Target, the regulatory protein BlaI from Porphyromonadaceae: MIQLTEQEEEIMRLVWSVKEPFTVRDVLWKLPTPQLPYTTLASIVKNIESKGYLSSVLNGKTREYKVLISRNQYMKASIRRLVQNYFQGSYSNLVQQFAQEEYLSPKELQELIDLIEEGKK

Starting minibinder: SLFEQAMMKLEQMDKFIELLAKLQEKLSELEERREEGGSEEIEEKIEKVKEAMKRVRKMFAEALRQFFRLMRQLD

Co-folded model of the target and the binder:
Amino acid sequence: MIQLTEQEEEIMRLVWSVKEPFTVRDVLWKLPTPQLPYTTLASIVKNIESKGYLSSVLNGKTREYKVLISRNQYMKASIRRLVQNYFQGSYSNLVQQFAQEEYLSPKELQELIDLIEEGKK
Amino acid sequence: SLFEQAMMKLEQMDKFIELLAKLQEKLSELEERREEGGSEEIEEKIEKVKEAMKRVRKMFAEALRQFFRLMRQLD
């Protein structure tokens, strides 16, 4: 999953709150003051689409978007990346250390392993 | 919002990882000094750093648990 910039993430947070299908103007309407210019927002939305988070079609003169990556999918990918960076692929050391210190239950440890291994498979 | 709370837990976990790296560097420095000539003062500092690392790992685990709880609520 290609990582969003900080600005793209802020826009994507608004996108997840908008009813599908949506237009750039629908997102513009939800922006806090001061608003981005329309053309700047359109460029950001196009970049988010190019990264695989959105798809679009032309309906007349208006481009309509749909969400491809849900909020939950994004969150799962984010935690997976963080955990993988921390352990650098040594899951046995993770399990051994946290189990030995009893910080996580066996169920919670298994959930962590499953999350990490989904990203590898 | 639940989403914002989950993002906050991710940020906390990232900061805990940074802190663990700094504590590991300090531990390595103290262990090198112990090899060159140990003292009761050095042993006390090593033990304090190890306890701090244990505490930070516990906070990381708790943040991770809360993140999974928030994710289940977002489903």

Every structure and outcome here comes from computed predictions, with nothing measured.

## Step 1: R65K

Predicted binding after R65K remains comparable. R65, on the binder's second helix, forms a salt bridge with target E108 and hydrogen bonds to the backbone of target Y103. Lysine loses the hydrogen bond but keeps the bridge and picks up target L104, so the positive charge may be what matters most. The starting design stays the current lead.

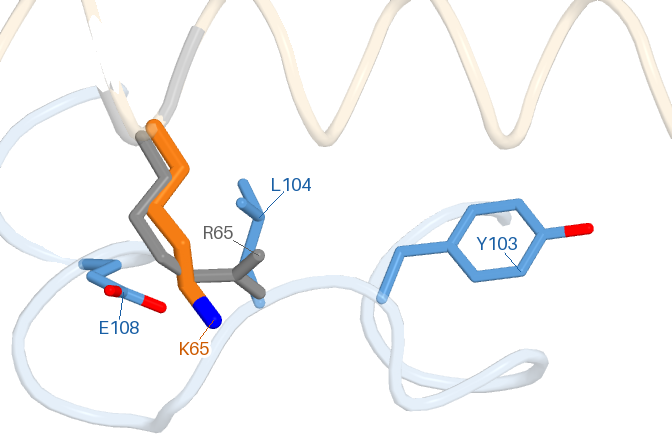
R65K beside target Y103, L104 and E108, with the old side chain gray, the new one orange and target residues blue. Here and below, any dashes link polar atoms that lie close in one sampled model; the text counts only contacts that most of the models share.

## Step 2: L20F

The model suggests that L20F leaves affinity lower than before. L20, on the binder's first helix, rests against target Y86. The phenylalanine variant can't be placed on the target with confidence, so there are no new contacts to read. The ring may simply be too bulky here, and L20 stays.

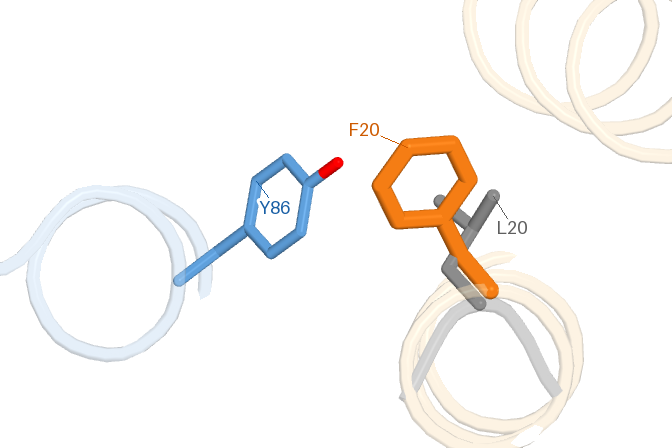
L20F laid onto the earlier design's pose, next to target Y86.

## Step 3: I17A/E18G/R72K

Here's my read on I17A/E18G/R72K: probably a gain in predicted affinity. On the first helix, A17 keeps isoleucine's contact with target Y86 but gives up target L82, and G18 grazes Y86 where glutamate had no steady partner. On the second, K72 preserves the salt bridge to target E111.

Binder R57 also reaches target F98, and binder L64 reaches target L104. Smaller side chains may let the helices settle closer, though no single mutation can take the credit. This becomes the current lead.

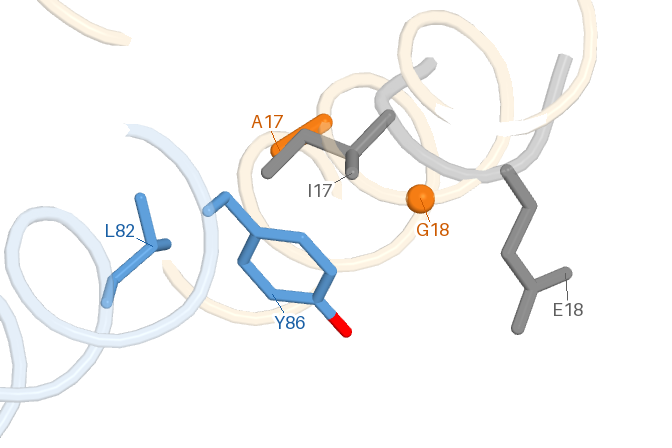
I17A and E18G with target L82 and Y86.

## Step 4: G18A/R65H/L74F

The short version for G18A/R65H/L74F: binding is predicted to be worse. A18 loses the light touch on target Y86. H65 hydrogen bonds to target E108, but the salt bridge and the bond to the backbone of target Y103 are gone. Near the binder's C-terminus, F74 trades leucine's packing on target M75 for a brush with target N72.

Histidine is mostly uncharged at neutral pH, so after step 1 I suspect the lost charge, although the other mutations could contribute. None is kept.

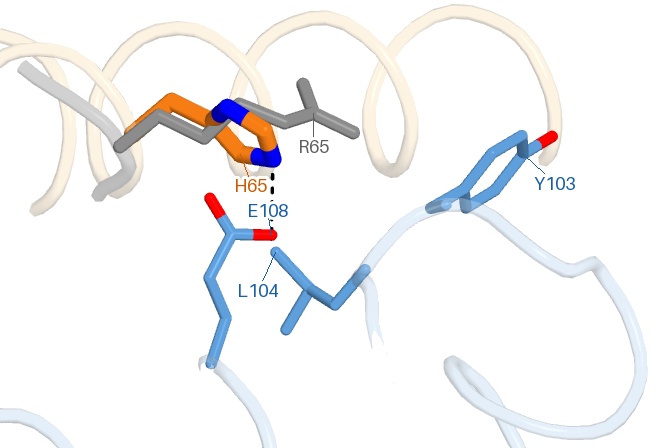
R65H with target Y103, L104 and E108.

## Step 5: F67Y

Ran F67Y. Predicted verdict: loss. F67, on the binder's second helix, lies against target M75 and I79. Tyrosine keeps both and adds a hydrogen bond to the M75 backbone, but binder M7, M71 and L74 lose contacts with target Y74, K76 and M75, respectively. Fitting a hydroxyl into this greasy patch may disturb more than the new bond repays. F67 stays.

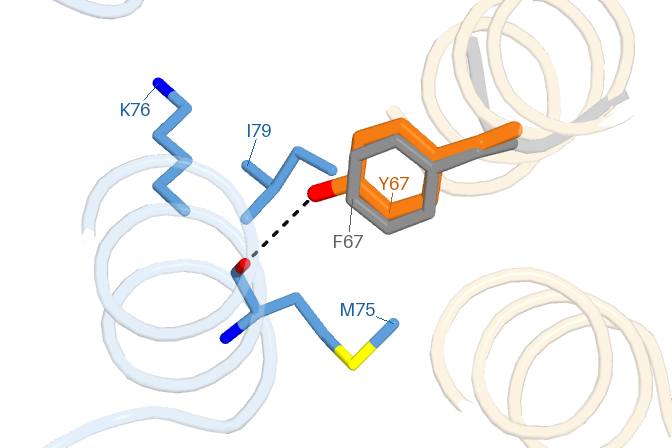
F67Y with target M75, K76 and I79.

## Step 6: F68I

With F68I, modelled binding remains comparable. Binder F68 covers target E111, L112 and L115. The smaller isoleucine holds the first two, while binder F67 and M71 take over L115. The binder's tail also loses contacts with target N72 and M75. It looks like an even trade, and the current lead is unchanged.

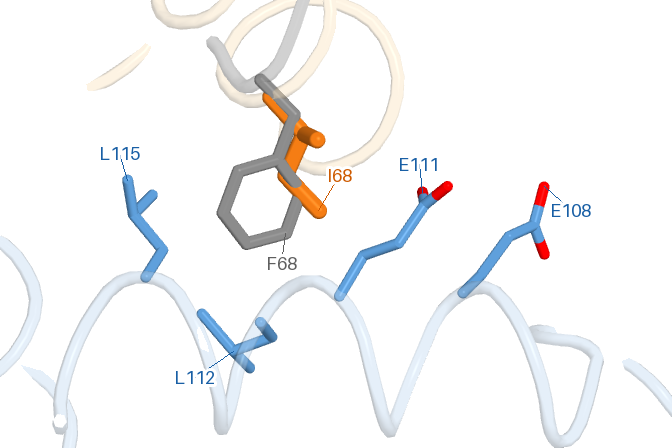
F68I with target E108, E111, L112 and L115.

## Step 7: F3G/D14W/R57Q

According to the model, F3G/D14W/R57Q leaves affinity higher than before. Binder D14, on the first helix, contacts only target Y86, through packing and a hydrogen bond. Tryptophan spreads across target R81, L82 and Y86 and hydrogen bonds to target S78. That suits an indole, which offers a broad nonpolar face plus an NH donor.

G3 gives up phenylalanine's packing on target R13 and W16 and only skims target R71 and M75, though binder A6, M7 and L10 gain contacts with that pair. Q57 keeps arginine's contacts with target F98 and Y103. W14 is the likeliest contributor, but it isn't tested alone. All three go into the current lead.

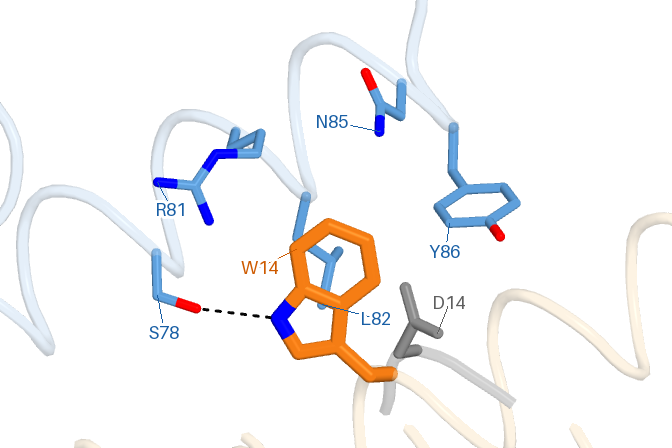
D14W with target S78, R81, L82, N85 and Y86.

## Step 8: G3F/W14Q/G18E

My read on G3F/W14Q/G18E: probably a loss in predicted affinity. Binder F3 recovers its packing on target R13, W16, R71 and M75. Q14, however, only brushes target L82, and E18 finds no steady partner. Binder A21 also comes off target Y86. Restoring the ring at position 3 doesn't offset the rest, which fits W14 being the more valuable aromatic. The current lead stands.

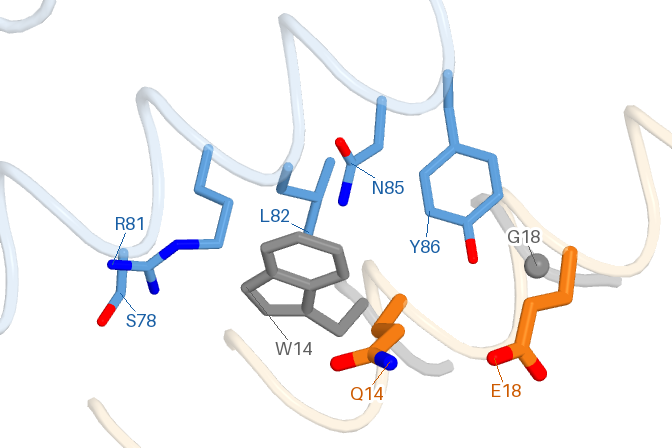
W14Q and G18E with target S78, R81, L82, N85 and Y86.

## Step 9: F60D/L64M/F67I

The short version for F60D/L64M/F67I: much worse predicted binding. All three sit on the nonpolar face of the binder's second helix, with F60 against target L82, F87 and F98, L64 against target L112, and F67 against target M75. The variant yields no reliable complex. Burying aspartate among hydrophobic side chains should be costly, so F60D is my main suspect. All three are dropped.

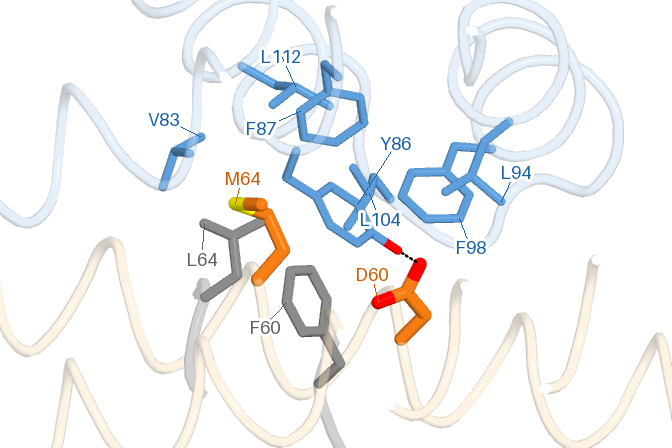
F60D and L64M with target V83, Y86, F87, L94, F98, L104 and L112.

## Step 10: A17S/Q57R/F60N

Ran A17S/Q57R/F60N. Predicted verdict: large loss. In the current lead, A17 touches target L82 and Y86, and Q57 lies on target F98 and Y103. The variant's position on the target is again uncertain. Arginine worked at 57 in earlier designs, which points toward the polar replacements at 17 and 60. Even uncharged, asparagine is probably a poor substitute for the F60 ring. Nothing carries forward.

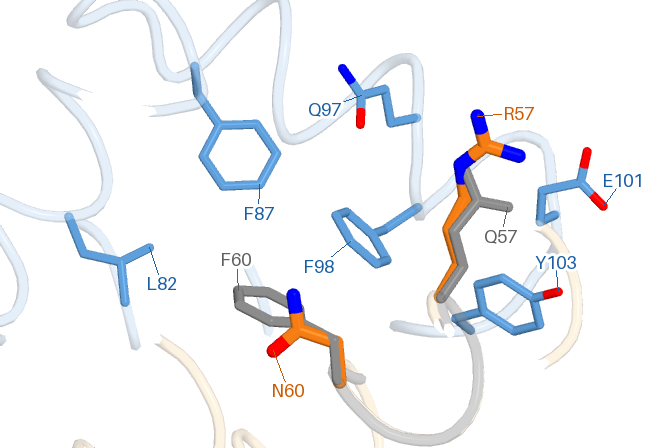
Q57R and F60N laid onto the earlier design's pose, with target L82, F87, Q97, F98, E101 and Y103.

## Step 11: E11D/F60K/F67Y

After E11D/F60K/F67Y, predicted binding deteriorates sharply. Binder E11 pairs with target R13, while binder F60 and F67 supply nonpolar packing, and no trustworthy pose emerges once they change. F67Y already hurt on its own. Still, acidic, neutral polar and basic replacements at 60 have now all accompanied large losses, suggesting that this site needs a hydrophobic side chain. The current lead stays.

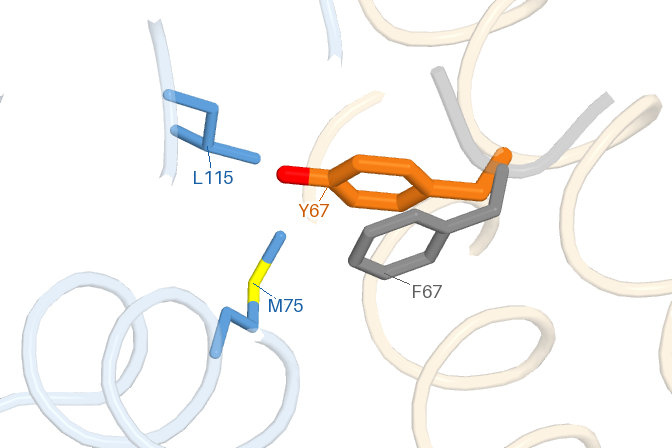
F67Y with target M75 and L115.

## Step 12: F68I

The model suggests that F68I now leaves affinity higher than before. In the current lead, F68 reaches only target E111, whereas isoleucine contacts both E111 and target L112. In step 6, phenylalanine still had L112 and L115, so the swap had less to offer. A mutation's value can evidently depend on the rest of the design. I68 is kept.

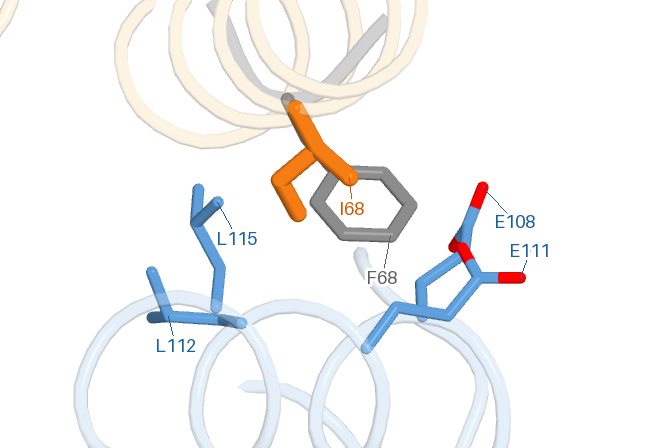
F68I with target E108, E111, L112 and L115.

## Step 13: K54R

Here's my read on K54R: probably no real difference in predicted affinity. Position 54, on the binder's second helix, only skims target Y103 with either side chain. Swapping one long cation for another at the edge of the interface adds no contact, and K54 stays.

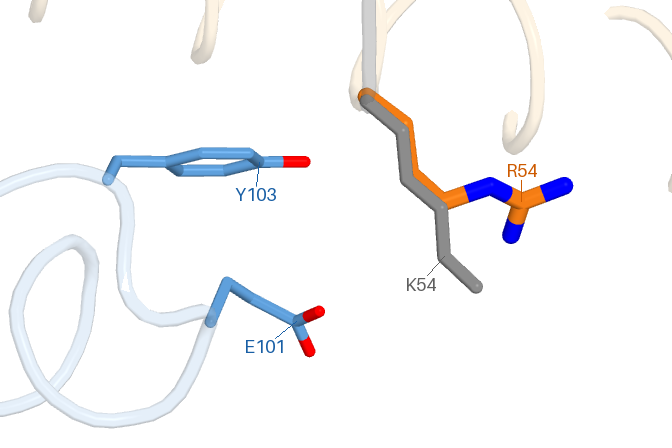
K54R near target E101 and Y103.

## Step 14: E11D

The short version for E11D: binding is predicted to be better. Both acids form a salt bridge from the binder's first helix to target R13, so the contacts don't explain the gain. The shorter aspartate might hold that pair with less flexibility, but that's a guess. It also seems an unlikely culprit for step 11. D11 joins the current lead.

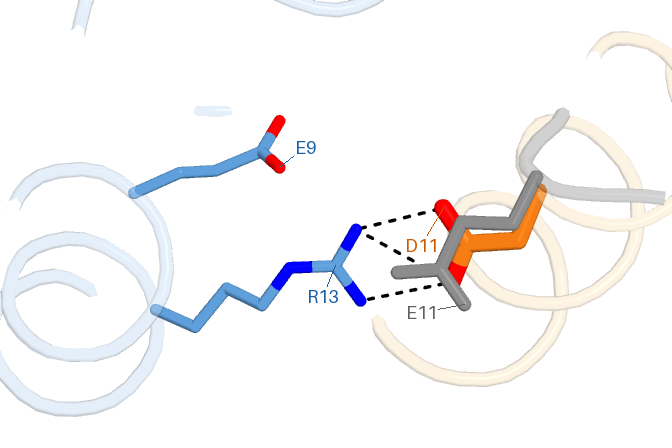
E11D with target E9 and R13.

## Step 15: K58T

Ran K58T. Predicted verdict: neutral. Binder K58 lies against target Y103, which the shorter threonine hardly reaches. That contact seems to be worth little, perhaps because binder Q57, A61 and R65 also engage Y103. The current lead keeps K58.

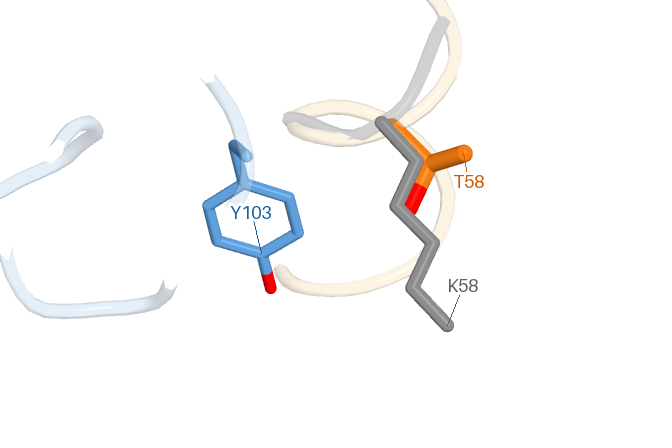
K58T beside target Y103.

## Step 16: W14Q/A17F/Q57R

Modelled binding after W14Q/A17F/Q57R deteriorates. Q14 again gives up tryptophan's hydrogen bond and broad packing, leaving a faint contact with target L82. F17 covers target L82, N85 and Y86, while R57 makes only glancing contacts, including with target F98 and Y103.

Binder F60 shifts from target F87 to Y86, and binder D11 ends up near the like-charged target E9. A ring at 17 apparently can't stand in for the one at 14, though the three effects can't be separated. None is kept.

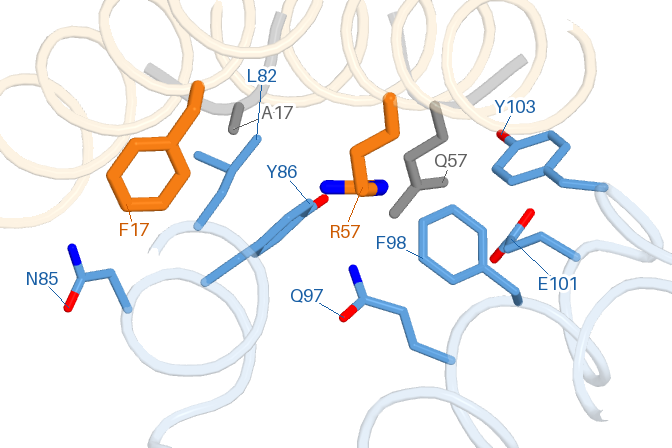
Q57R and A17F with target L82, N85, Y86, Q97, F98, E101 and Y103.

## Step 17: K54F

The model suggests that K54F leaves affinity about where it was. Phenylalanine settles against target E101 and Y103, where lysine only grazed Y103, but binder A17 loses target L82. Extra packing at this edge seems to buy little, and K54 stays.

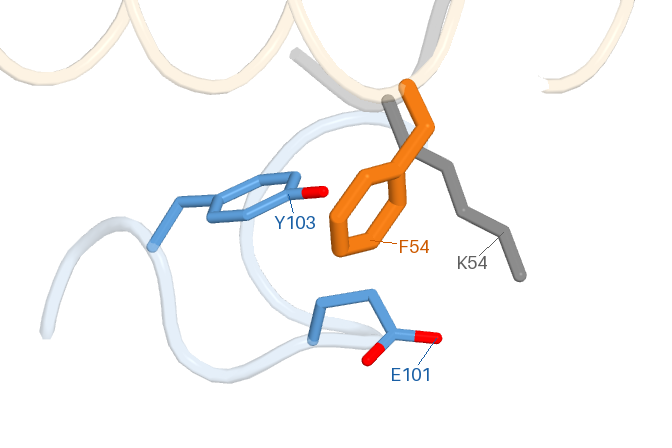
K54F with target E101 and Y103.

## What the target wants

The best design overall comes from step 14 and carries F3G/E11D/D14W/I17A/E18G/R57Q/F68I/R72K. It is predicted to bind far better than the start, with a confidently modelled interface.

Final sequence: SLGEQAMMKLDQMWKFAGLLAKLQEKLSELEERREEGGSEEIEEKIEKVKEAMKRVQKMFAEALRQFIRLMKQLD

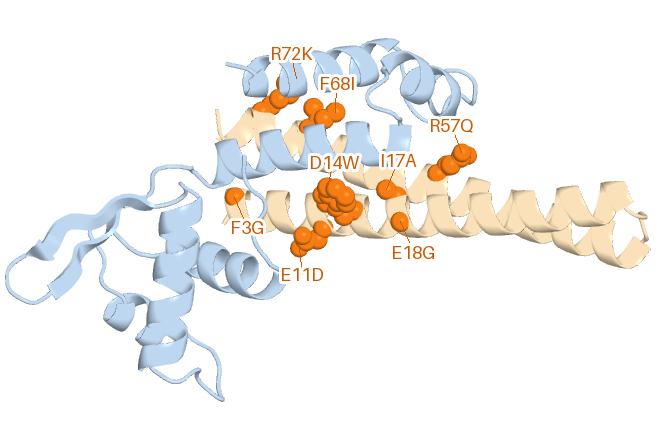
The final complex, with the target pale blue, the binder pale orange and side chains that differ from the start as orange spheres.

The predictions favor a nonpolar face built from both binder helices. Binder F60 sits against target L82, F87 and F98, and binder M7, L10, F67 and M71 gather around target M75. Binder L64 and I68 provide aliphatic packing on target L112. On the first helix, the preferred arrangement is tryptophan at 14, spanning target S78, R81, L82 and Y86, with small residues at 17 and 18, although those choices were only tested in groups.

Around that core, the predictions favor complementary charges: aspartate at binder 11 for target R13, and arginine or lysine at binder 65 and 72 for target E108 and E111. Binder positions 54 and 58 tolerate the changes tried, and the aromatic at 3 appears dispensable.

They disfavor tyrosine at binder 67 and phenylalanine at 20, each tested alone. From the grouped mutations, I'd also avoid glutamine at 14, histidine at 65 and, above all, a polar or charged residue at 60.